The patch of target under this binder is a set of short strand segments and the loops beside them, where hydrophobic side chains lie among histidines, acidic residues and exposed backbone. It belongs to a DUF3224 domain-containing protein from Pseudomonadota, and the binder is a nanobody of 114 residues. Nothing here has been tested at the bench: every structure and every effect on binding is a model's prediction.

The target sequence, possibly one domain of the protein: MKYNIQVGSHAAQVDIAMDGKGGFTGVISHTEFGDGQITEGKQDGENLTGSVVLDGHTADFKATISGASISGRVSLNWLMGQDFTGLQAA

The starting nanobody: QVQLVESGGGLVQAEGSLRLSCLVSGDFFNGFSLGWYRQAPGKQREFVARIRLVSPPEYADSVRGRFTISKDNSKKTLYLQMGSLQPEDTAVYYCRLTVFNDYWGQGTQVTVSS

Here is the predicted structure of the unmutated complex.
């Protein structure tokens, strides 16, 4: 599943692959920041949680899928985070 | 909040050198990207150089070999060492920090005379 995500001022592409056991993995692509990896992805119905590793940074996220839309929040720590939204790509 | 303050601009003769500084106030000096952009009159703002946490620094082709980006984490300061300056390097130079949003300084003027 591919999504186009807006996080603050930046757009990124996310490609996630469900493992069929309530987990998932993924790749995040950004033209400036390069590629990142989704780790520890867990799905509970429409709710996704996991972590992103990108250029030595680690962030946690929570998301909700609704139809073709995705929304959620990514956090570097308890003080620094950003809401995001996205649409499924063709 | 985050503030970026550039300094070190000025008037310099062609083939000369300048060092720009960008002091970052706030808790996030080590964002996803920290860099320099420039805007000449009548042109769009263009990328000059950036530094990231793990990946090596990147440069625009027009400045590669002449400019060097660096940072000092203890001073929360980003630098741009500019050498072999030419009149086409004349621009306002902006410091940029990216976490999730972009933060920009007010810019510092660099004017290279022939």
């Amino acid at each position: 599943m591919k999504y186009n995500i807006q996080v603050g001022s930046h757009a990124a592409q996310v490609d996630i692959a469900m493992d069929g056991k309530g987990g998932f993995t993924g790749v995040i692509s950004h033209t400036e920041f390069g590629d990142g990896q989704i780790t520890e992805g867990k799905q509970d119905g429409e709710n996704l949680t996991g972590s992103v590793v990108l250029d030595g940074h680690t962030a946690d996220f929570k998301a909700t899928i609704s139809g073709a839309s995705i929304s959620g929040r990514v956090s570097l720590n308890w003080l620094m985070g950003q809401d995001f939204t996205g649409l499924q790509a063709a | 909040q985050v503030q970026l303050v550039e300094s070190g601009g000025g008037l310099v003769q062609a083939e000369g050198s300048l060092r720009l500084s960008c002091l970052v106030s706030g808790d996030f000096f080590n964002g996803f990207s920290l860099g320099w952009y420039r805007q000449a009159p009548g042109k769009q703002r263009e990328f000059v150089a950036r530094i990231r946490l793990v990946s090596p620094p990147e440069y625009a082709d027009s400045v590669r070999g002449r400019f060097t980006i660096s940072k000092d984490n203890s001073k929360k300061t980003l630098y741009l060492q500019m050498g072999s300056l030419q009149p086409e390097d004349t621009a306002v130079y902006y410091c940029r920090l990216t976490v999730f949003n972009d933060y920009w300084g007010q810019g510092t003027q660099v004017t290279v005379s022939s």

Residues are numbered sequentially along each chain, without an antibody numbering scheme. At the start, the binder's CDR1 lies against target F33, H57, L76 and M80, its CDR2 meets target E32 and D55 to H57, and its CDR3 runs past target S9 and H10 to V74 and Q82. All substitutions are in the binder, and each mutant is compared with the parent sequence, meaning the best design up to that point.

Q: True or false: the R50K/F100M mutant is predicted to bind less tightly than the parent sequence.

A: True, far less tightly. In the parent, binder R50 forms a salt bridge with target E32, while binder F100 sits among target V7, V74, L76, M80, G81 and Q82. Lysine keeps the charge and methionine stays hydrophobic, yet no reliable pose emerges. Shape may matter at either position.

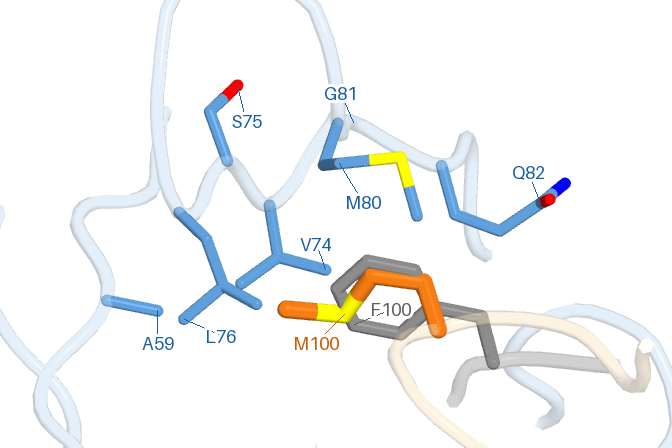
F100M near target V74, L76, M80 and Q82, with the old side chain gray, the new one orange and target residues blue. Each close-up shows one of several predicted models, with close polar atoms joined by dashes; the description keeps to bonds found in a majority of the models.

Q: Is it true that R96N/F100E would leave predicted binding unaffected?

A: No, it would drop sharply. Binder R96 also pairs with target E32, and asparagine has no charge to offer. Glutamate, meanwhile, brings a charge to the largely hydrophobic site of binder F100, which is probably costly. The model cannot place this mutant with confidence.

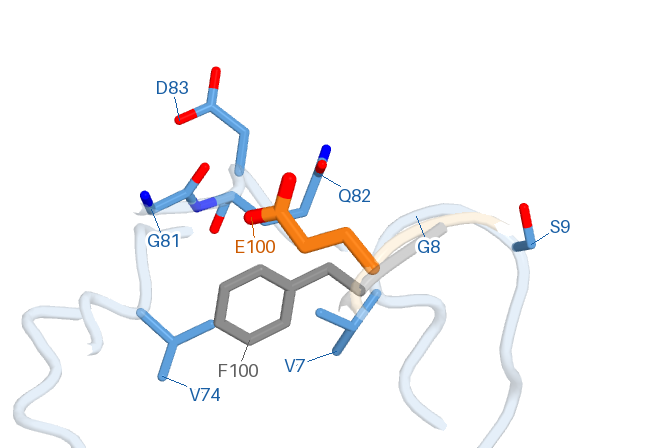
F100E laid onto the parent's pose, near target V7, V74 and Q82.

Q: Does G31A/R52M make the modelled association less stable?

A: No, it becomes more stable. Binder A31 keeps the glycine's backbone hydrogen bond to target H57. Binder R52 gives up a hydrogen bond to the backbone of target E32, and M52 instead rests against target F33 and D55. Binder N101 also gains contact with target G8. Methionine plausibly suits the aromatic neighbor, and alanine may steady CDR1. Both substitutions join the parent sequence.

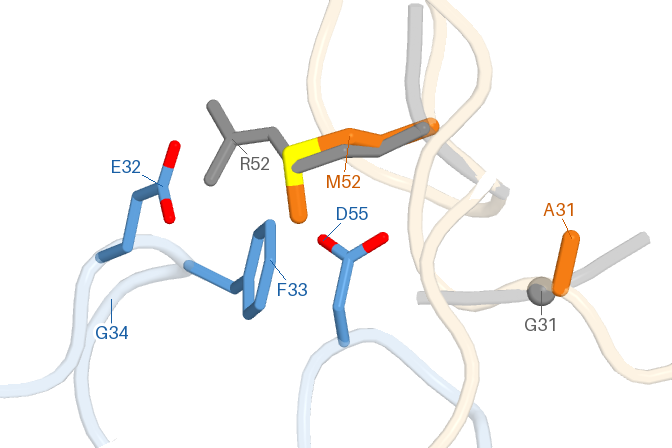
R52M and G31A, with target E32, F33 and D55.

Q: True or false: R96K/F100Y is expected to bind less tightly than this new parent.

A: True, by a wide margin. Binder K96 retains the salt bridge to target E32. Binder Y100 fills much the same site as phenylalanine and adds hydrogen bonds to the backbone of target L76 and M80, while binder N101 loses target G8. These contacts do not readily explain so large a fall.

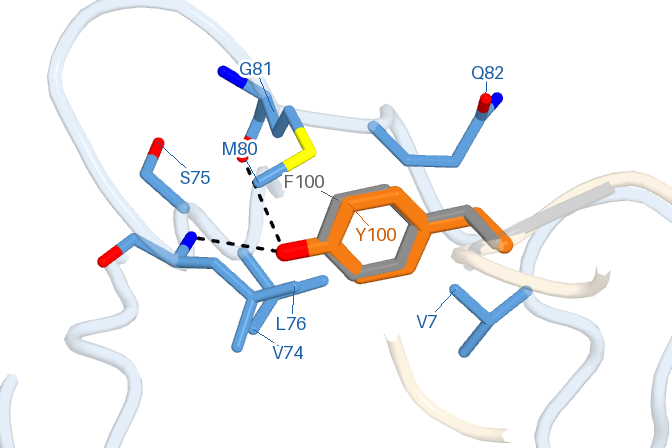
F100Y among target V7, V74, L76 and M80.

Q: Would T98L/D102I leave computed binding unaffected?

A: No, it would fall steeply. Binder L98 touches target H10 and F33, as threonine does, and also reaches E32. Binder I102 stays against target S9 but loses the aspartate's hydrogen bond to H10. Binder R50 loses its salt bridge to target E32, and M52 its contact with target D55. The larger leucine may be crowding the area around the glutamate.

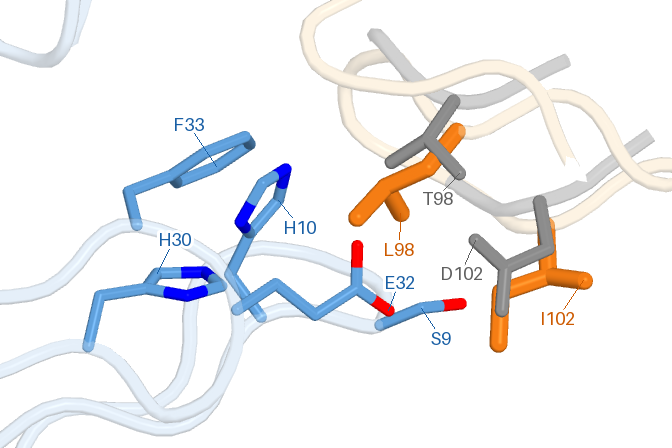
T98L and D102I beside target S9, H10, E32 and F33.

Q: Does F32L/L53K destabilize the predicted complex?

A: No, it stabilizes it. Binder F32 leans on target H57, whereas L32 nestles against target F33 and L54, a natural setting for leucine. Binder K53 keeps the old contacts with target D55, G56 and H57 and adds a hydrogen bond to the backbone of G56. Either change could supply the gain, and both are carried forward.

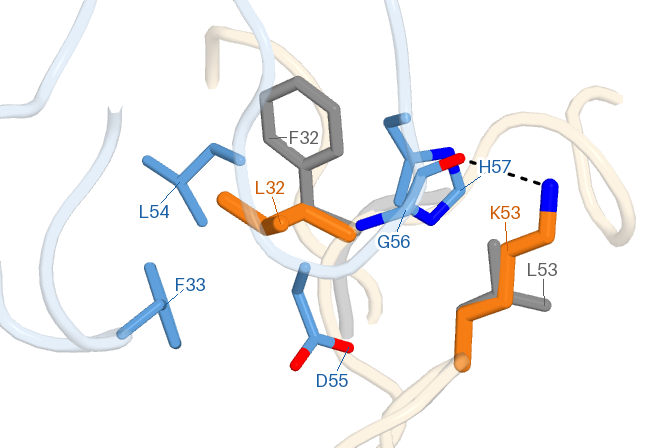
L53K and F32L, with target F33, L54, G56 and H57.

Q: True or false: the model has T98V/D102T binding less tightly than the updated parent.

A: True, much less tightly. Binder V98 still touches target H10 and F33, and binder T102 hydrogen-bonds to target S9 and H10. The visible losses lie nearby, including hydrogen bonds from binder Y37 to target E32 and from binder N101 to target S9. Removing a hydroxyl and a charge may unsettle this polar network.

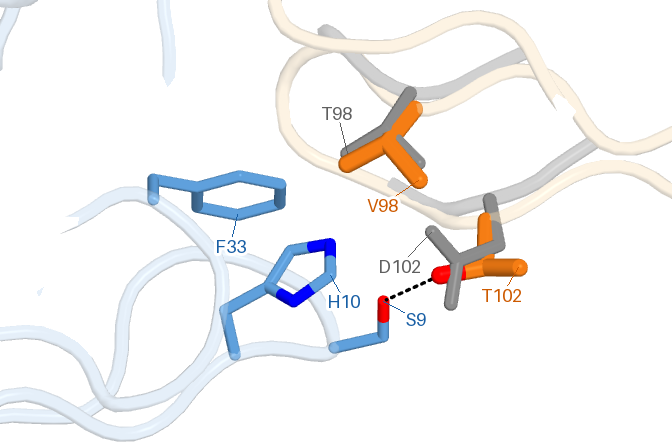
T98V and D102T next to target S9, H10 and F33.

Q: Is it true that R96S/D102W would leave modelled binding unaffected?

A: Yes, essentially. Binder S96 makes no lasting contact, so its salt bridge to target E32 is gone, as is the hydrogen bond from binder Y37. Binder W102 trades the aspartate's hydrogen bond to target H10 for packing against H10 and F33, and binder T98 now bonds to H10. Gains may be offsetting losses. The parent stays, but neither original side chain appears indispensable.

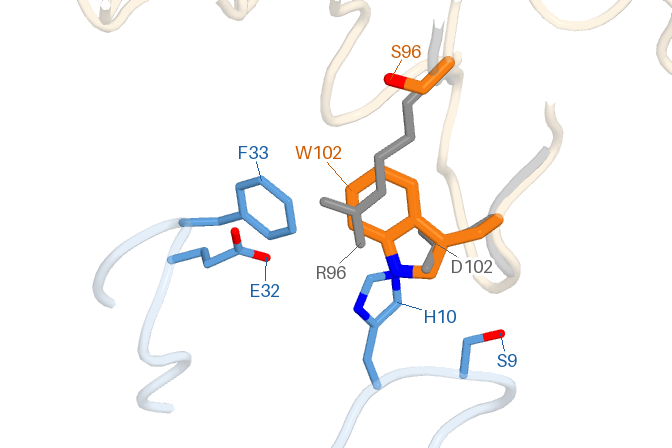
D102W and R96S, with target S9, H10, E32 and F33.

Q: Does M52L/F100Q make the computed association less stable?

A: Yes, much less stable. No dependable pose is found. Leucine is shorter and more branched than binder M52, which lies on target F33 and D55. Glutamine replaces the ring of binder F100 with a polar amide, probably a poor match for target V74 and L76.

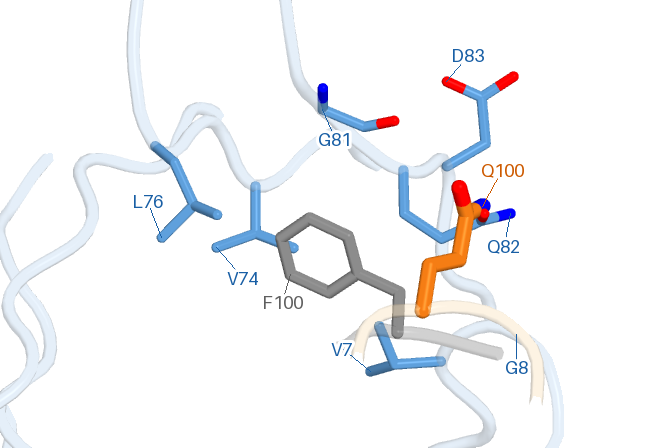
F100Q laid onto the parent's pose, near target V74, L76 and Q82.

Q: True or false: L32P/R96A is predicted to hold the target less tightly than the parent.

A: True, and the loss is large. Binder P32 leaves target F33 and L54 for H57 and L76, and binder D27 and N30 lose their hold on target M80. Binder A96 cannot pair with target E32. Since the R96S mutant gets by without that bridge, proline reshaping CDR1 is the likelier cause, although that mutant has W102 to help.

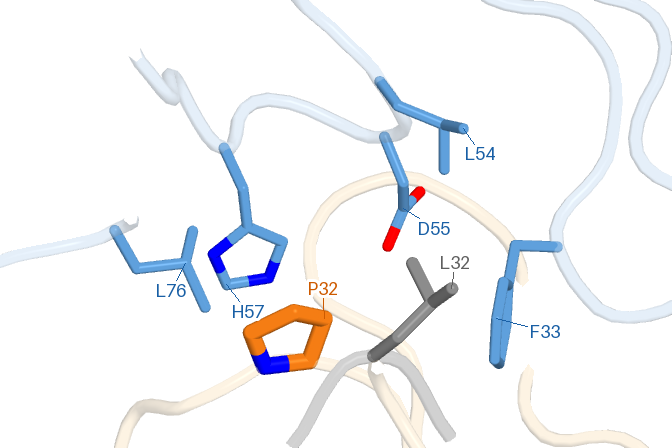
L32P among target F33, L54, H57 and L76.

Q: Would A31G/S55L leave expected binding unchanged?

A: No, it would drop. Restoring binder G31 preserves the backbone hydrogen bond to target H57, but binder D27 and N30 come away from target M80. Binder L55 gains packing on target F33 and D55 while giving up the serine's side-chain hydrogen bond to D55. A looser CDR1, the missing hydroxyl or both could be responsible.

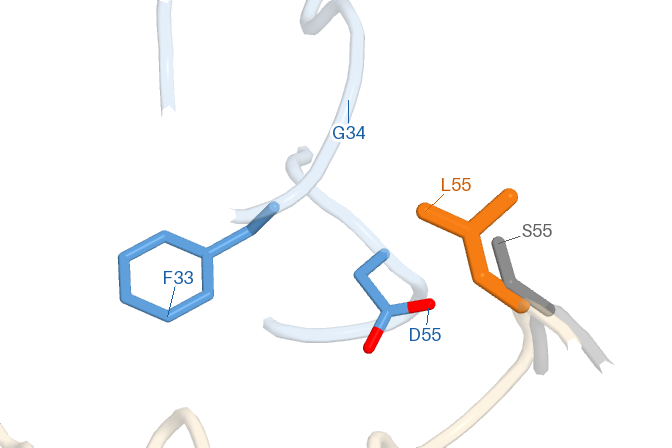
S55L beside target F33, G34 and D55.

Q: Does S33K/F100Y weaken the modelled association?

A: Yes, greatly. Binder S33 is a small residue set against target F33, where a long, charged lysine may not fit. Tyrosine again adds a hydroxyl to the ring at binder position 100. With no trustworthy pose, the contacts cannot tell these effects apart.

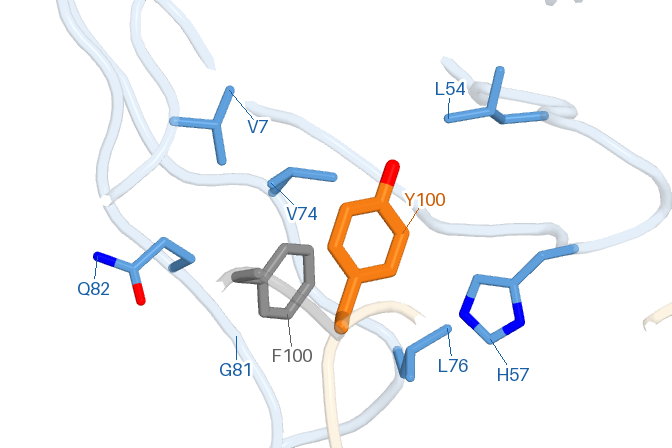
F100Y with target V7, V74, L76 and Q82.

Q: True or false: R96K/F100Y, now on the parent carrying L32 and K53, is predicted to bind less tightly than that parent.

A: True, far less tightly. Binder Y100 once more hydrogen-bonds to the backbone of target L76 and M80. This time binder K96 has no steady partner, binder Y37 lets go of target E32, and binder R50 leaves target F33. The pair fares badly with or without the lysine's salt bridge, which casts suspicion on the tyrosine.

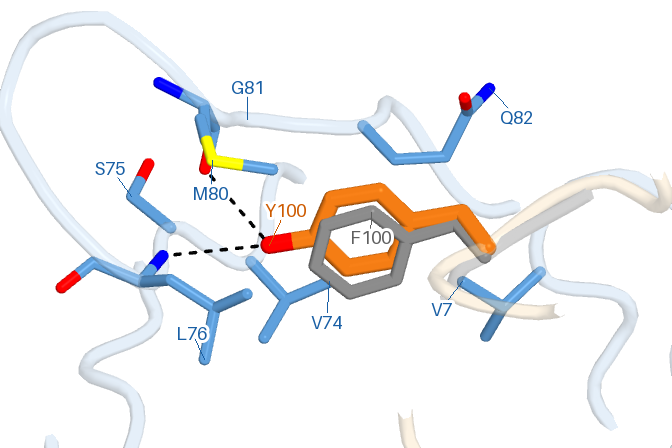
F100Y near target V74, L76, M80 and G81.

Q: Is it true that S33G/R96I would leave predicted binding unaffected?

A: No, it would fall sharply. Binder G33 loses the serine's contact with target F33 and only grazes H57, while binder I96 has no lasting contact in place of the bridge to target E32. The pose shifts, with binder V2 and F28 replacing D27 and N30 on target M80. The original side chains may help keep the nanobody in register.

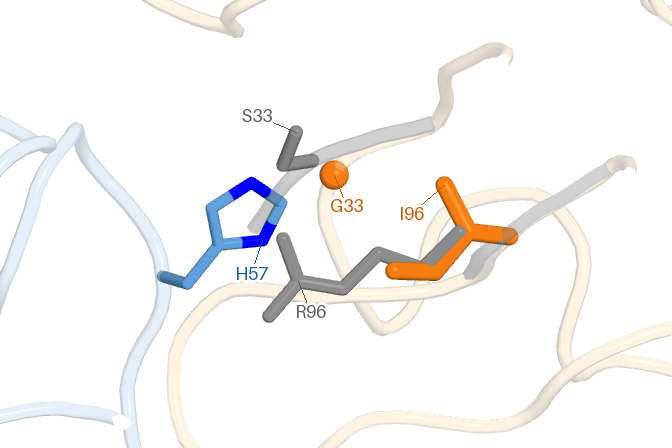
R96I and S33G with target H57, the parent binder laid onto the new pose.

Q: Does N30Y/R96K make the computed complex less stable?

A: No, stability is about the same. Binder Y30 covers target L76 and M80, as asparagine does, and adds a hydrogen bond to N77. Binder K96 keeps the salt bridge to target E32. The parent stays. Lysine seems acceptable here, which points further toward F100Y as the trouble in the R96K/F100Y mutants.

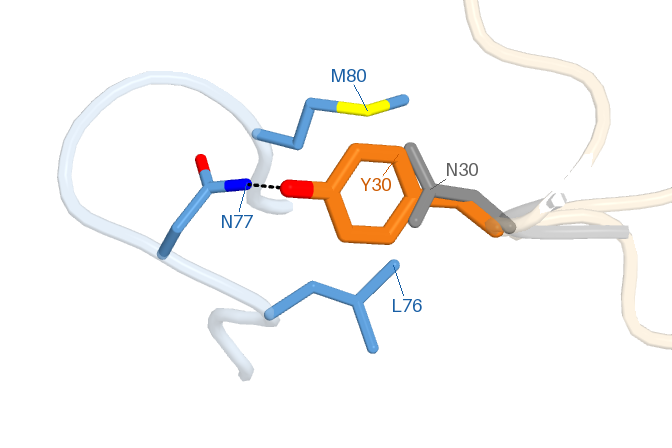
N30Y beside target L76, N77 and M80.

Q: True or false: D27M/V54K is expected to bind less tightly than the parent.

A: False; binding is roughly equal. Binder M27 touches target M80, just as aspartate does. Binder K54 keeps the backbone hydrogen bond and packing with target D55 and extends to G56, without forming a salt bridge. Both positions seem forgiving, perhaps because their contacts depend little on side-chain chemistry. Neither substitution is kept.

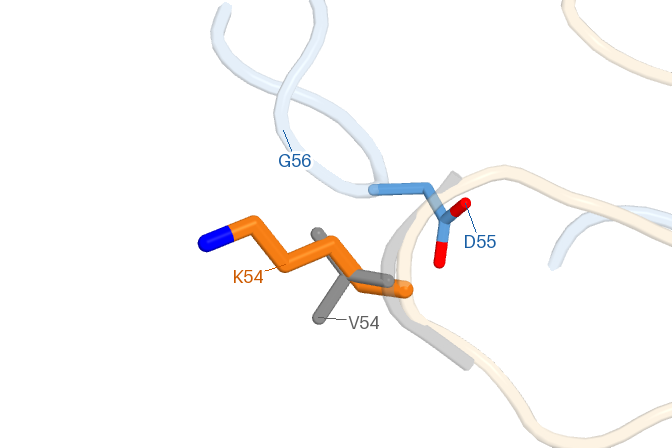
V54K next to target D55 and G56.

Q: Would K53G/D102N leave modelled binding unaffected?

A: No, it would drop steeply. Glycine removes the side chain that binder K53 lays along target G56 and H57, and may loosen CDR2. Asparagine neutralizes binder D102 beside target H10. No convincing pose results. Because the D102W mutant copes without that charge, the glycine is the more natural suspect, though it is not tested alone.

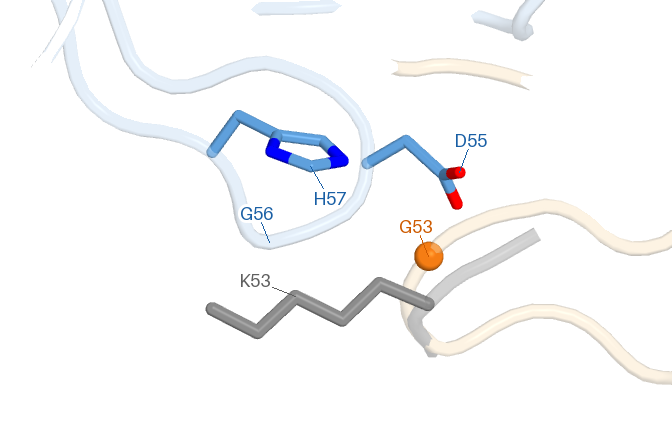
K53G with target D55, G56 and H57.

Q: Does L32I/D102P make the predicted association less stable?

A: Yes, far less stable. The model finds no secure placement. Isoleucine branches closer to the backbone than binder L32 and may fit target F33 and L54 less well. Proline restricts the backbone at binder position 102, which in the parent hydrogen-bonds to target S9. Either could be enough.

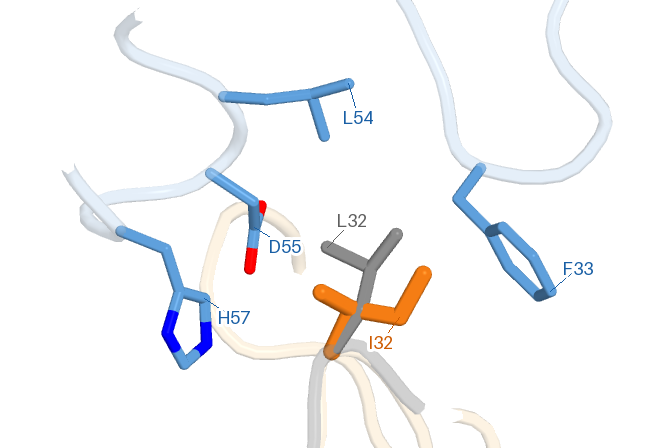
L32I laid onto the parent's pose, near target F33, L54 and H57.

Q: True or false: T98S/F100M is computed to bind less tightly than the parent.

A: True, by a large margin. Serine lacks the methyl group of binder T98, which sits against target H10 and F33. Methionine replaces the flat ring of binder F100 with a flexible chain. As with the earlier F100M mutant, the pose is too uncertain to read, consistent with a site that prefers the ring.

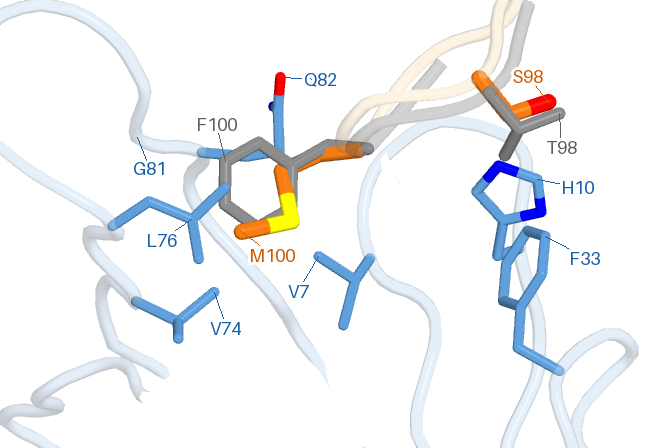
F100M and T98S, with target H10, F33, V74 and L76.

The best design overall is the parent sequence carrying G31A/F32L/R52M/L53K. It is predicted to bind far better than the starting nanobody, although confidence in its modelled interface is only moderate.

Its sequence: QVQLVESGGGLVQAEGSLRLSCLVSGDFFNALSLGWYRQAPGKQREFVARIMKVSPPEYADSVRGRFTISKDNSKKTLYLQMGSLQPEDTAVYYCRLTVFNDYWGQGTQVTVSS

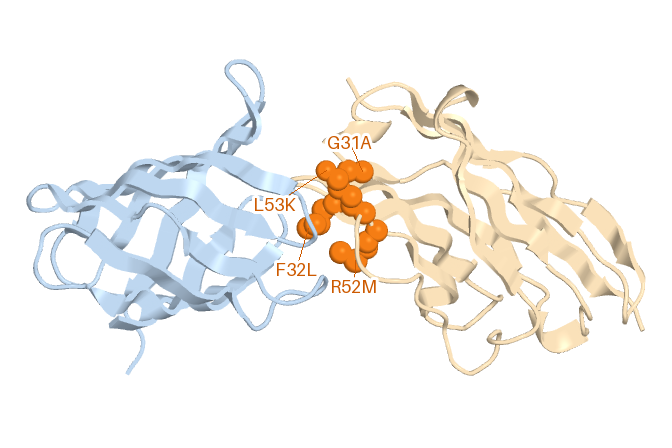
The final complex, with the target pale blue, the binder pale orange and the side chains that differ from the start as orange spheres.

So what does this target want? Since every mutant changes a pair of residues, the lessons for single positions are inferences. In CDR3, the predictions favor phenylalanine at binder position 100, against target V74, L76, G81 and Q82, and threonine at 98, against target H10 and F33. Every mutant that replaces either does much worse, even with a close relative. Binder N101 and the backbone of 102 tie this loop to target S9.

In CDR1 and CDR2, the predictions favor alanine at binder position 31, and leucine at 32, serine at 33 and methionine at 52 gathered around target F33. Binder residues 53 to 55 hold target D55 through their backbone, with lysine at 53 reaching target G56 and serine at 55 bonding to the aspartate. Target E32 is met by binder R50, Y37 and R96, although 96 can be lysine or, alongside W102, serine. Binder positions 27, 30 and 54 also appear to have room for variety.

The changes to avoid, on these predictions, are polar groups or a flexible chain at binder position 100, proline at 32 or 102, glycine at 33 or 53, and a long charged residue at 33. Extra hydrogen bonds alone do not promise a gain, and the modelled improvements here come from reshaping CDR1 and CDR2 while leaving CDR3 as it is.